# Mutating a minibinder against a Photobacterium DUF4426 protein

The target is a DUF4426 domain-containing protein from Photobacterium. Its site spans strands and loops, where hydrophobic patches lie among charged residues.

Target sequence: MKKIIKTIAIASLFISTAASAATGWQIEKDVIASPKITQGDETMVSSFEKENGQLVFSVIMVSKDKKNTVGKEMLEVDAPIMVNGKLIKMKVEAIGQMKSYNPKTEQGTQYILNEFKTKDGVVIEHTTYPTNNFNQAFKKLK

Starting 88-residue minibinder: GLLIIKKENKLEVYYSIEKDGKTRYLTIKVIYDKEKDSYKVYIRFVEVDPSDEDIEIDKSKNVKRKTLEVKSEEEVDKLIEELLKKLQ

Every structure and outcome here is computed, and none comes from a binding measurement. Each variant is compared with the parent sequence, the best design so far. Mutations come in groups, so explanations are inferences. Residues belong to the binder unless labelled as the target's.

## Tyr14→Glu, Glu53→Tyr, Ile55→Leu

What happens when a second-strand ring becomes an acid, alongside two loop mutations?

Result: Predicted affinity is lower. Tyr14 covers target Val77, Ala79 and Val92, whereas glutamate misses the last and probably suits this hydrophobic patch poorly. Both loop positions remain peripheral.

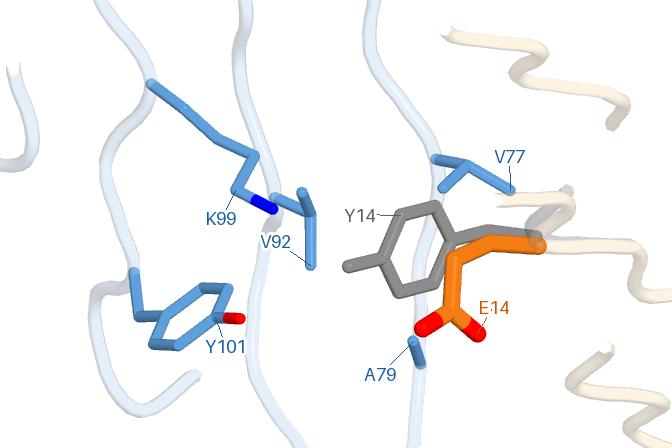
Tyr14→Glu near target Val77, Ala79 and Val92, with the old side chain gray, the new orange and target residues blue. Only one of the repeated predictions is pictured each time, with dashes for its possible hydrogen bonds; a bond that most other predictions lack is treated as absent in the text.

## Leu2→Phe, Lys6→Ile, Glu12→Ser

How does the binder fare with two fewer charges in its opening strands?

Result: Predicted affinity is far lower. Position 6 loses its backbone hydrogen bonds with target Thr69, and serine cannot replace Glu12's salt bridge to target Lys99. Position 2 still only grazes the target.

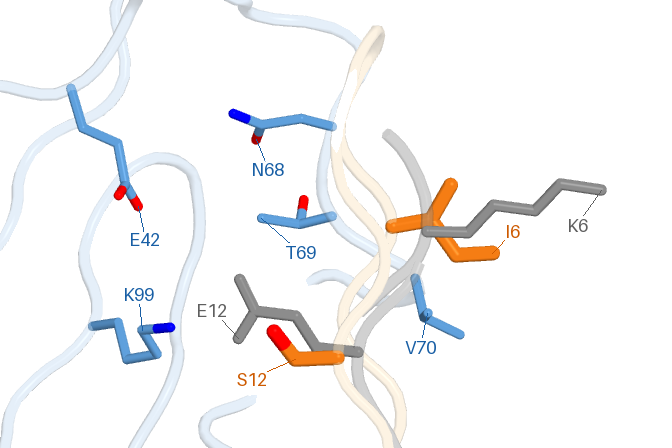
Lys6→Ile and Glu12→Ser with target Glu42, Thr69 and Lys99.

## Lys7→Arg, Thr27→Asn, Ile55→Phe

What does an aromatic loop residue do alongside two strand mutations?

Result: Predicted affinity is higher, and this variant becomes the parent sequence. Where isoleucine hardly made contact, Phe55 nestles against target Ile88 and the target helix at Gln107, Gly108 and Tyr111, while its backbone pairs with target Lys89. Arg7 trades salt bridges to target Asp41 and Glu42 for packing against target Ser63, Asp65 and Asn68. Asn27 makes no lasting contact. Burying the ring plausibly helps, though its effect is not isolated.

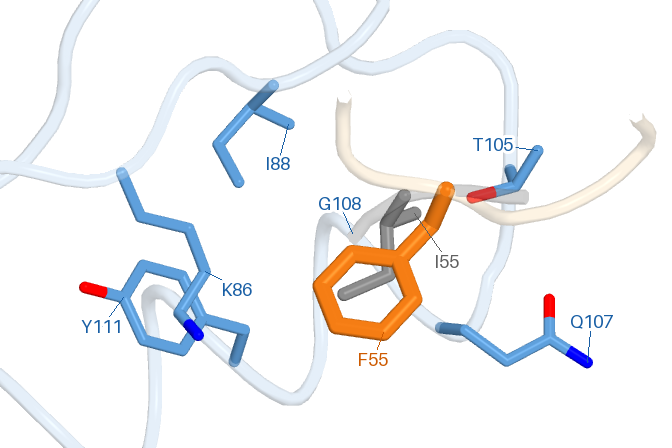
Ile55→Phe with target Ile88, Gln107, Gly108 and Tyr111.

## Lys6→Tyr, Asp52→Glu, Glu53→Asp

Does it matter if two loop acids swap places and position 6 turns aromatic?

Result: The variant has lower predicted affinity. Tyr6 preserves the bonds to target Thr69, and the salt bridge to target Lys89 passes from position 52 to 53. Phe55, however, leaves target Ile88 and Tyr111, suggesting a shifted loop.

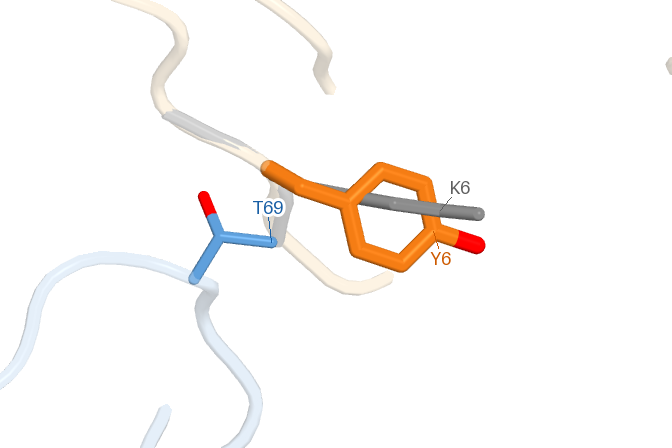
Lys6→Tyr beside target Thr69.

## Lys6→Leu, Tyr25→His, Lys29→Pro

What follows from leucine in the first strand and histidine and proline in the third?

Result: Modelled affinity is lower. His25 hydrogen-bonds to the backbone of target Asp78 but gives up tyrosine's packing against target Ala79. Leu6 loses backbone pairing with target Thr69, and proline may strain its strand.

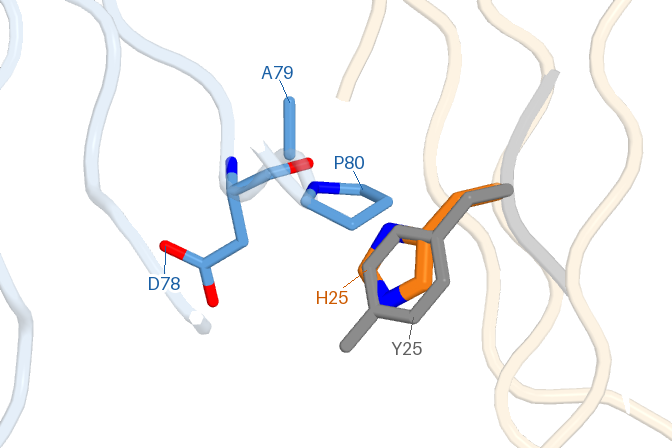
Tyr25→His with target Asp78, Ala79 and Pro80.

## Leu3→Val, Lys6→Gln, Glu56→Met

What if position 3 shrinks and two charges disappear?

Result: Predicted affinity comes out lower. The shorter Val3 no longer reaches target Ala94. Met56 exchanges a salt bridge with target Lys86 for packing against target Ile88 and Tyr111, while Asp52 and Asp54 lose hydrogen bonds to target Lys89. Gln6 keeps lysine's contacts.

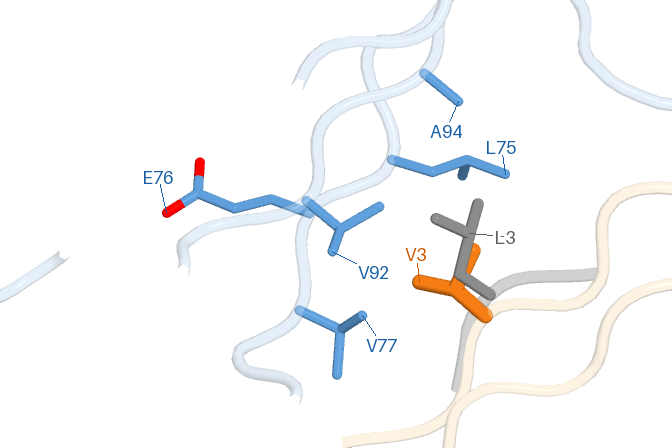
Leu3→Val with target Leu75, Val77 and Ala94.

## Lys10→Phe, Ser16→Gln, Tyr25→Phe

How do two phenylalanines and a glutamine fare in the strands?

Result: They give lower predicted affinity. Phe25 packs as tyrosine did, and position 16 stays marginal. Likelier costs are Lys10's lost salt bridge to target Glu42 and Tyr14's lost hydrogen bond to target Lys99.

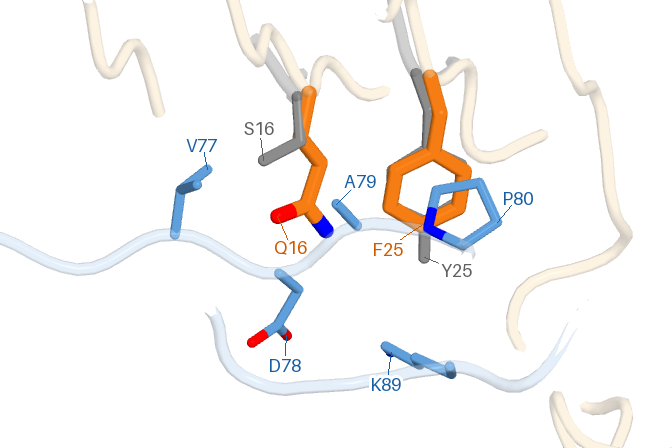
Tyr25→Phe and Ser16→Gln with target Val77, Asp78, Ala79 and Pro80.

## Leu3→Arg, Phe55→His, Lys59→Pro

What happens when two hydrophobic positions turn polar and the loop receives a proline?

Result: Computed affinity is much lower. His55 rests against target Lys89 and Thr105, abandoning phenylalanine's helix contacts. Arg3 loses target Ala94, and Pro59 loses target Met82 and Leu87. Hydrophobic packing thus appears to erode in several places.

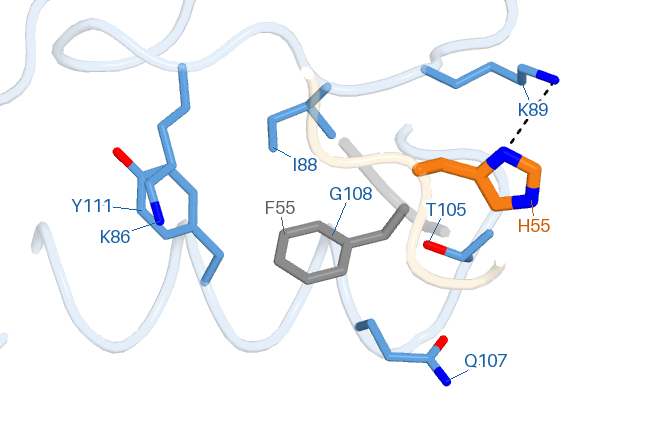
Phe55→His with target Ile88, Lys89, Thr105 and Tyr111.

## Lys6→Asn, Glu12→Tyr, Tyr14→Met

What comes of moving the second strand's tyrosine while changing position 6?

Result: Predicted affinity is sharply lower. Met14 retains the hydrophobic contacts but lacks the hydroxyl for hydrogen bonds to target Lys99 and Tyr101. Tyr12 bonds to target Glu42 in place of bridging to target Lys99, and Asn6 loses the bonds to target Thr69.

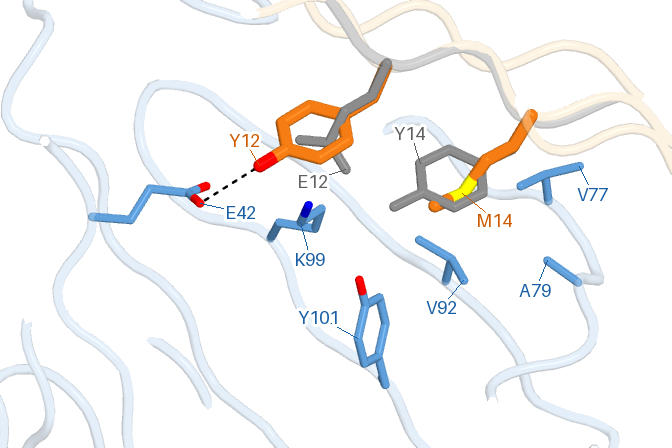
Tyr14→Met and Glu12→Tyr with target Glu42, Val77, Lys99 and Tyr101.

## Leu2→Phe, Ser16→Pro, Glu53→Thr

How does a second-strand proline fare with these two companions?

Result: Predicted affinity is far lower, although all three original residues scarcely meet the target. Pro16 gains packing against target Val77, but lacking an amide hydrogen, it may distort the sheet. Consistent with that, Ile5 loses target Val70 and Lys6 loses a bond to target Thr69.

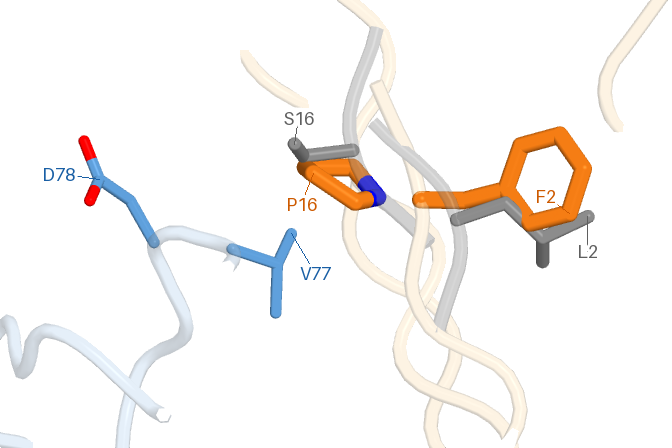
Ser16→Pro and Leu2→Phe with target Val77 and Asp78.

## Leu3→Val, Tyr25→Glu, Asp54→Lys

What does valine at position 3 do alongside two charge changes?

Result: The combination has much lower predicted affinity. Val3 again misses target Ala94. Glu25 largely loses the ring's packing over target Asp78, Ala79 and Pro80, and may be repelled by that aspartate. Lys54 keeps the backbone hydrogen bond to target Lys89.

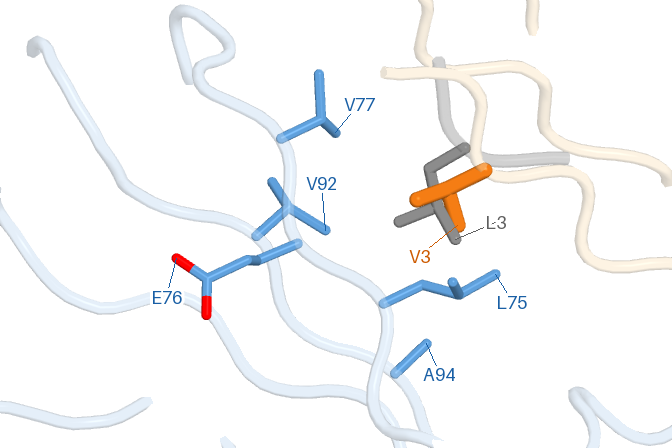
Leu3→Val among target Leu75, Val77, Val92 and Ala94.

## Arg7→Glu, Glu8→Arg, Arg44→Asn

What if neighbouring charges reverse and a fourth-strand arginine becomes neutral?

Result: Expected affinity is lower. The short Asn44 loses arginine's hydrogen bond to target Pro80, packing against target Leu87 and salt bridge to target Glu125. Arg8 removes a like-charge pairing with target Asp65, but Glu7 introduces others with target Glu42 and Asp65.

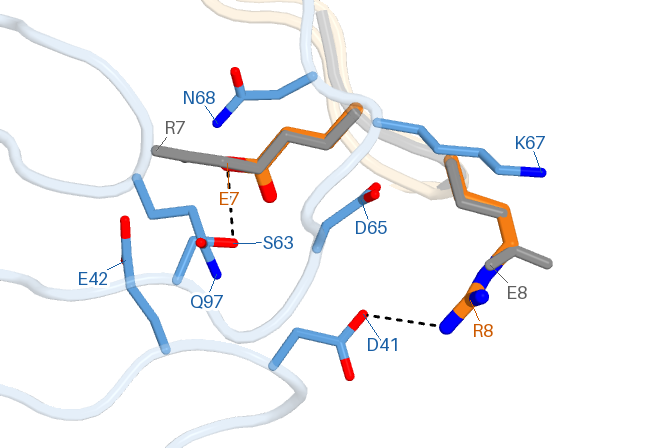
Arg7→Glu and Glu8→Arg with target Glu42, Ser63 and Asp65.

## Leu2→Gln, Ile57→Val, Val63→Phe

Does resizing two hydrophobic residues matter when position 2 turns polar?

Result: Predicted affinity is about the same, and the parent sequence stays. Val57 packs against target Leu87 in place of isoleucine's backbone pairing there and contacts with target Pro80 and Lys89. Phe63 meets target Leu87 as valine did, and Gln2 remains peripheral.

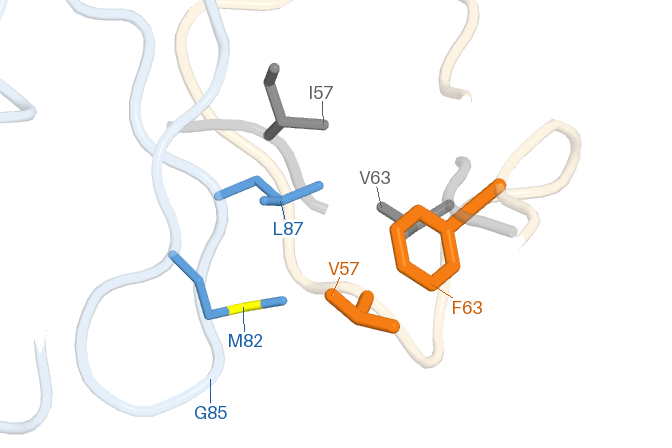
Ile57→Val and Val63→Phe near target Met82, Gly85 and Leu87, with the old binder overlaid on the new pose.

## Glu53→Asp, Glu56→Trp, Lys59→Glu

How do three mutations within one loop play out?

Result: Modelled affinity is higher, and all three join the parent sequence. Trp56 lies against target Lys86 without the former salt bridge; its broad ring may suit lysine's long side chain. Glu59 keeps target Met82 but loses target Gly85 and Leu87, and Asp53 stays marginal. The contacts do not clearly explain the gain.

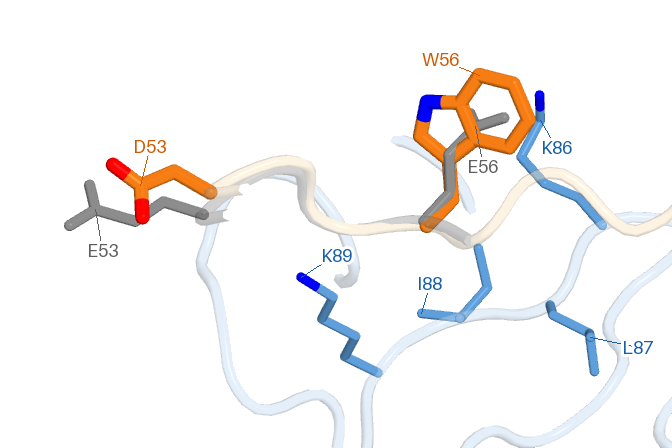
Glu56→Trp and Glu53→Asp with target Lys86, Ile88 and Lys89.

## Tyr14→Lys, Asp52→Tyr, Phe55→Val

What happens when rings leave positions 14 and 55 and one appears at 52?

Result: Predicted affinity ends up far lower. Of phenylalanine's partners, the small Val55 keeps only target Gln107. Lys14 still packs but loses the hydrogen bond to target Lys99, and Tyr52 loses the bond to target Lys89.

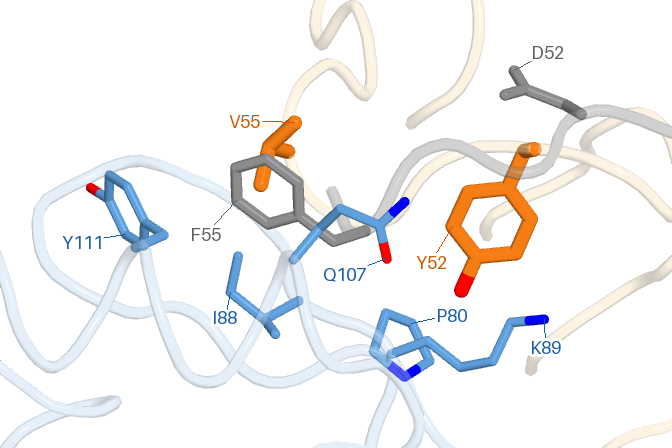
Phe55→Val and Asp52→Tyr near target Lys89, Gln107 and Tyr111, with the old binder overlaid on the new pose.

## Leu2→Met, Glu12→Asp, Phe55→Tyr

What do three conservative mutations change?

Result: Predicted affinity is essentially unchanged, so none is kept. Tyr55 preserves the ring's contacts, also reaching target Thr105 and hydrogen-bonding to target Lys86. Asp12 maintains the salt bridge to target Lys99, and Met2 only brushes the surface.

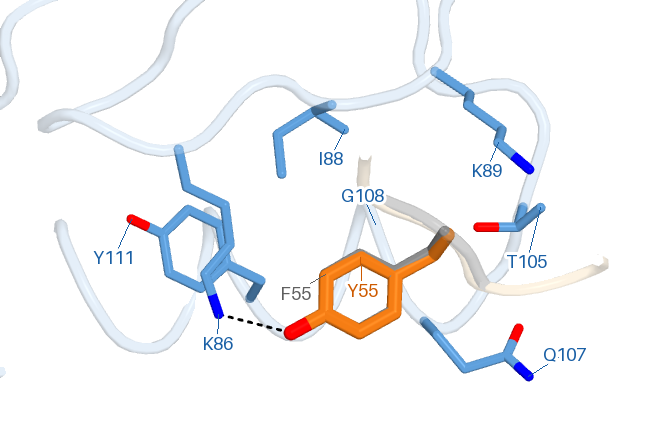
Phe55→Tyr with target Lys86, Ile88, Thr105 and Tyr111.

## Arg7→Leu, Tyr25→Asn, Ile57→Gly

How does the binder respond to three smaller residues?

Result: Its predicted affinity is much lower. Asn25 holds only target Pro80, and Gly57 keeps backbone pairing but has no side chain to pack. Leu7 shifts toward target Lys66, Lys67 and Gln97. Nearby backbone bonds rearrange away from target Thr69, suggesting the first strand slips.

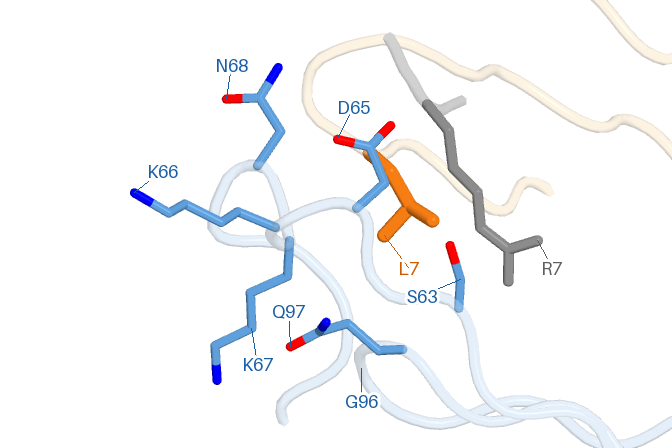
Arg7→Leu with target Asp65, Lys66, Lys67 and Gln97.

## Ile4→Ala, Arg7→Met, Phe55→Asn

What does an amide at position 55 do alongside two first-strand mutations?

Result: Computed affinity is far lower. Small, polar Asn55 contacts target Thr105 and Gln107 but loses target Ile88, Gly108 and Tyr111 and its backbone pairing. Ala4 loses a backbone hydrogen bond to target Thr69, and Met7 makes only glancing contact.

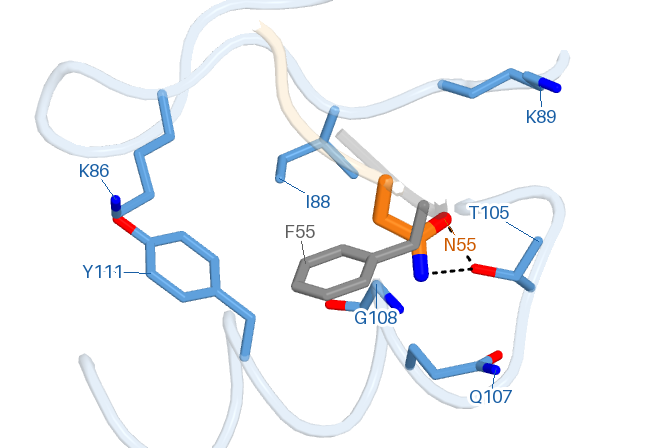
Phe55→Asn with target Ile88, Thr105, Gln107 and Tyr111.

## What this target wants from a binder

The design with the highest predicted affinity carries Lys7→Arg, Thr27→Asn, Glu53→Asp, Ile55→Phe, Glu56→Trp and Lys59→Glu, and its interface is modelled with confidence.

Final sequence: GLLIIKRENKLEVYYSIEKDGKTRYLNIKVIYDKEKDSYKVYIRFVEVDPSDDDFWIDESKNVKRKTLEVKSEEEVDKLIEELLKKLQ

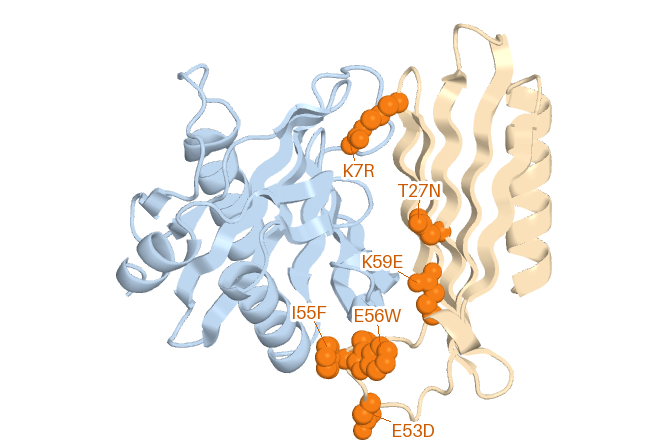
The final complex, with the target pale blue, the binder pale orange and side chains that differ from the start as orange spheres.

The predictions favor phenylalanine or tyrosine at position 55, against target Ile88 and the target helix, in a loop that pairs with the backbone of target Leu87 and Lys89. They also favor Leu3, Tyr14 and Tyr25 covering the target surface from Leu75 to Pro80.

The preferred polar contacts are first-strand backbone bonds to target Thr69, Lys10 facing target Glu42, an acid at position 12 facing target Lys99, and Arg44 facing target Glu125. Position 7, near target acids, is basic in every parent sequence.

Although no mutation is tested alone, the predictions argue against small or strongly polar residues at 55, shrinking positions 3 or 25, replacing Tyr14, and prolines within strands. Every variant that replaces Lys6 also has lower predicted affinity, even when that position's contacts survive.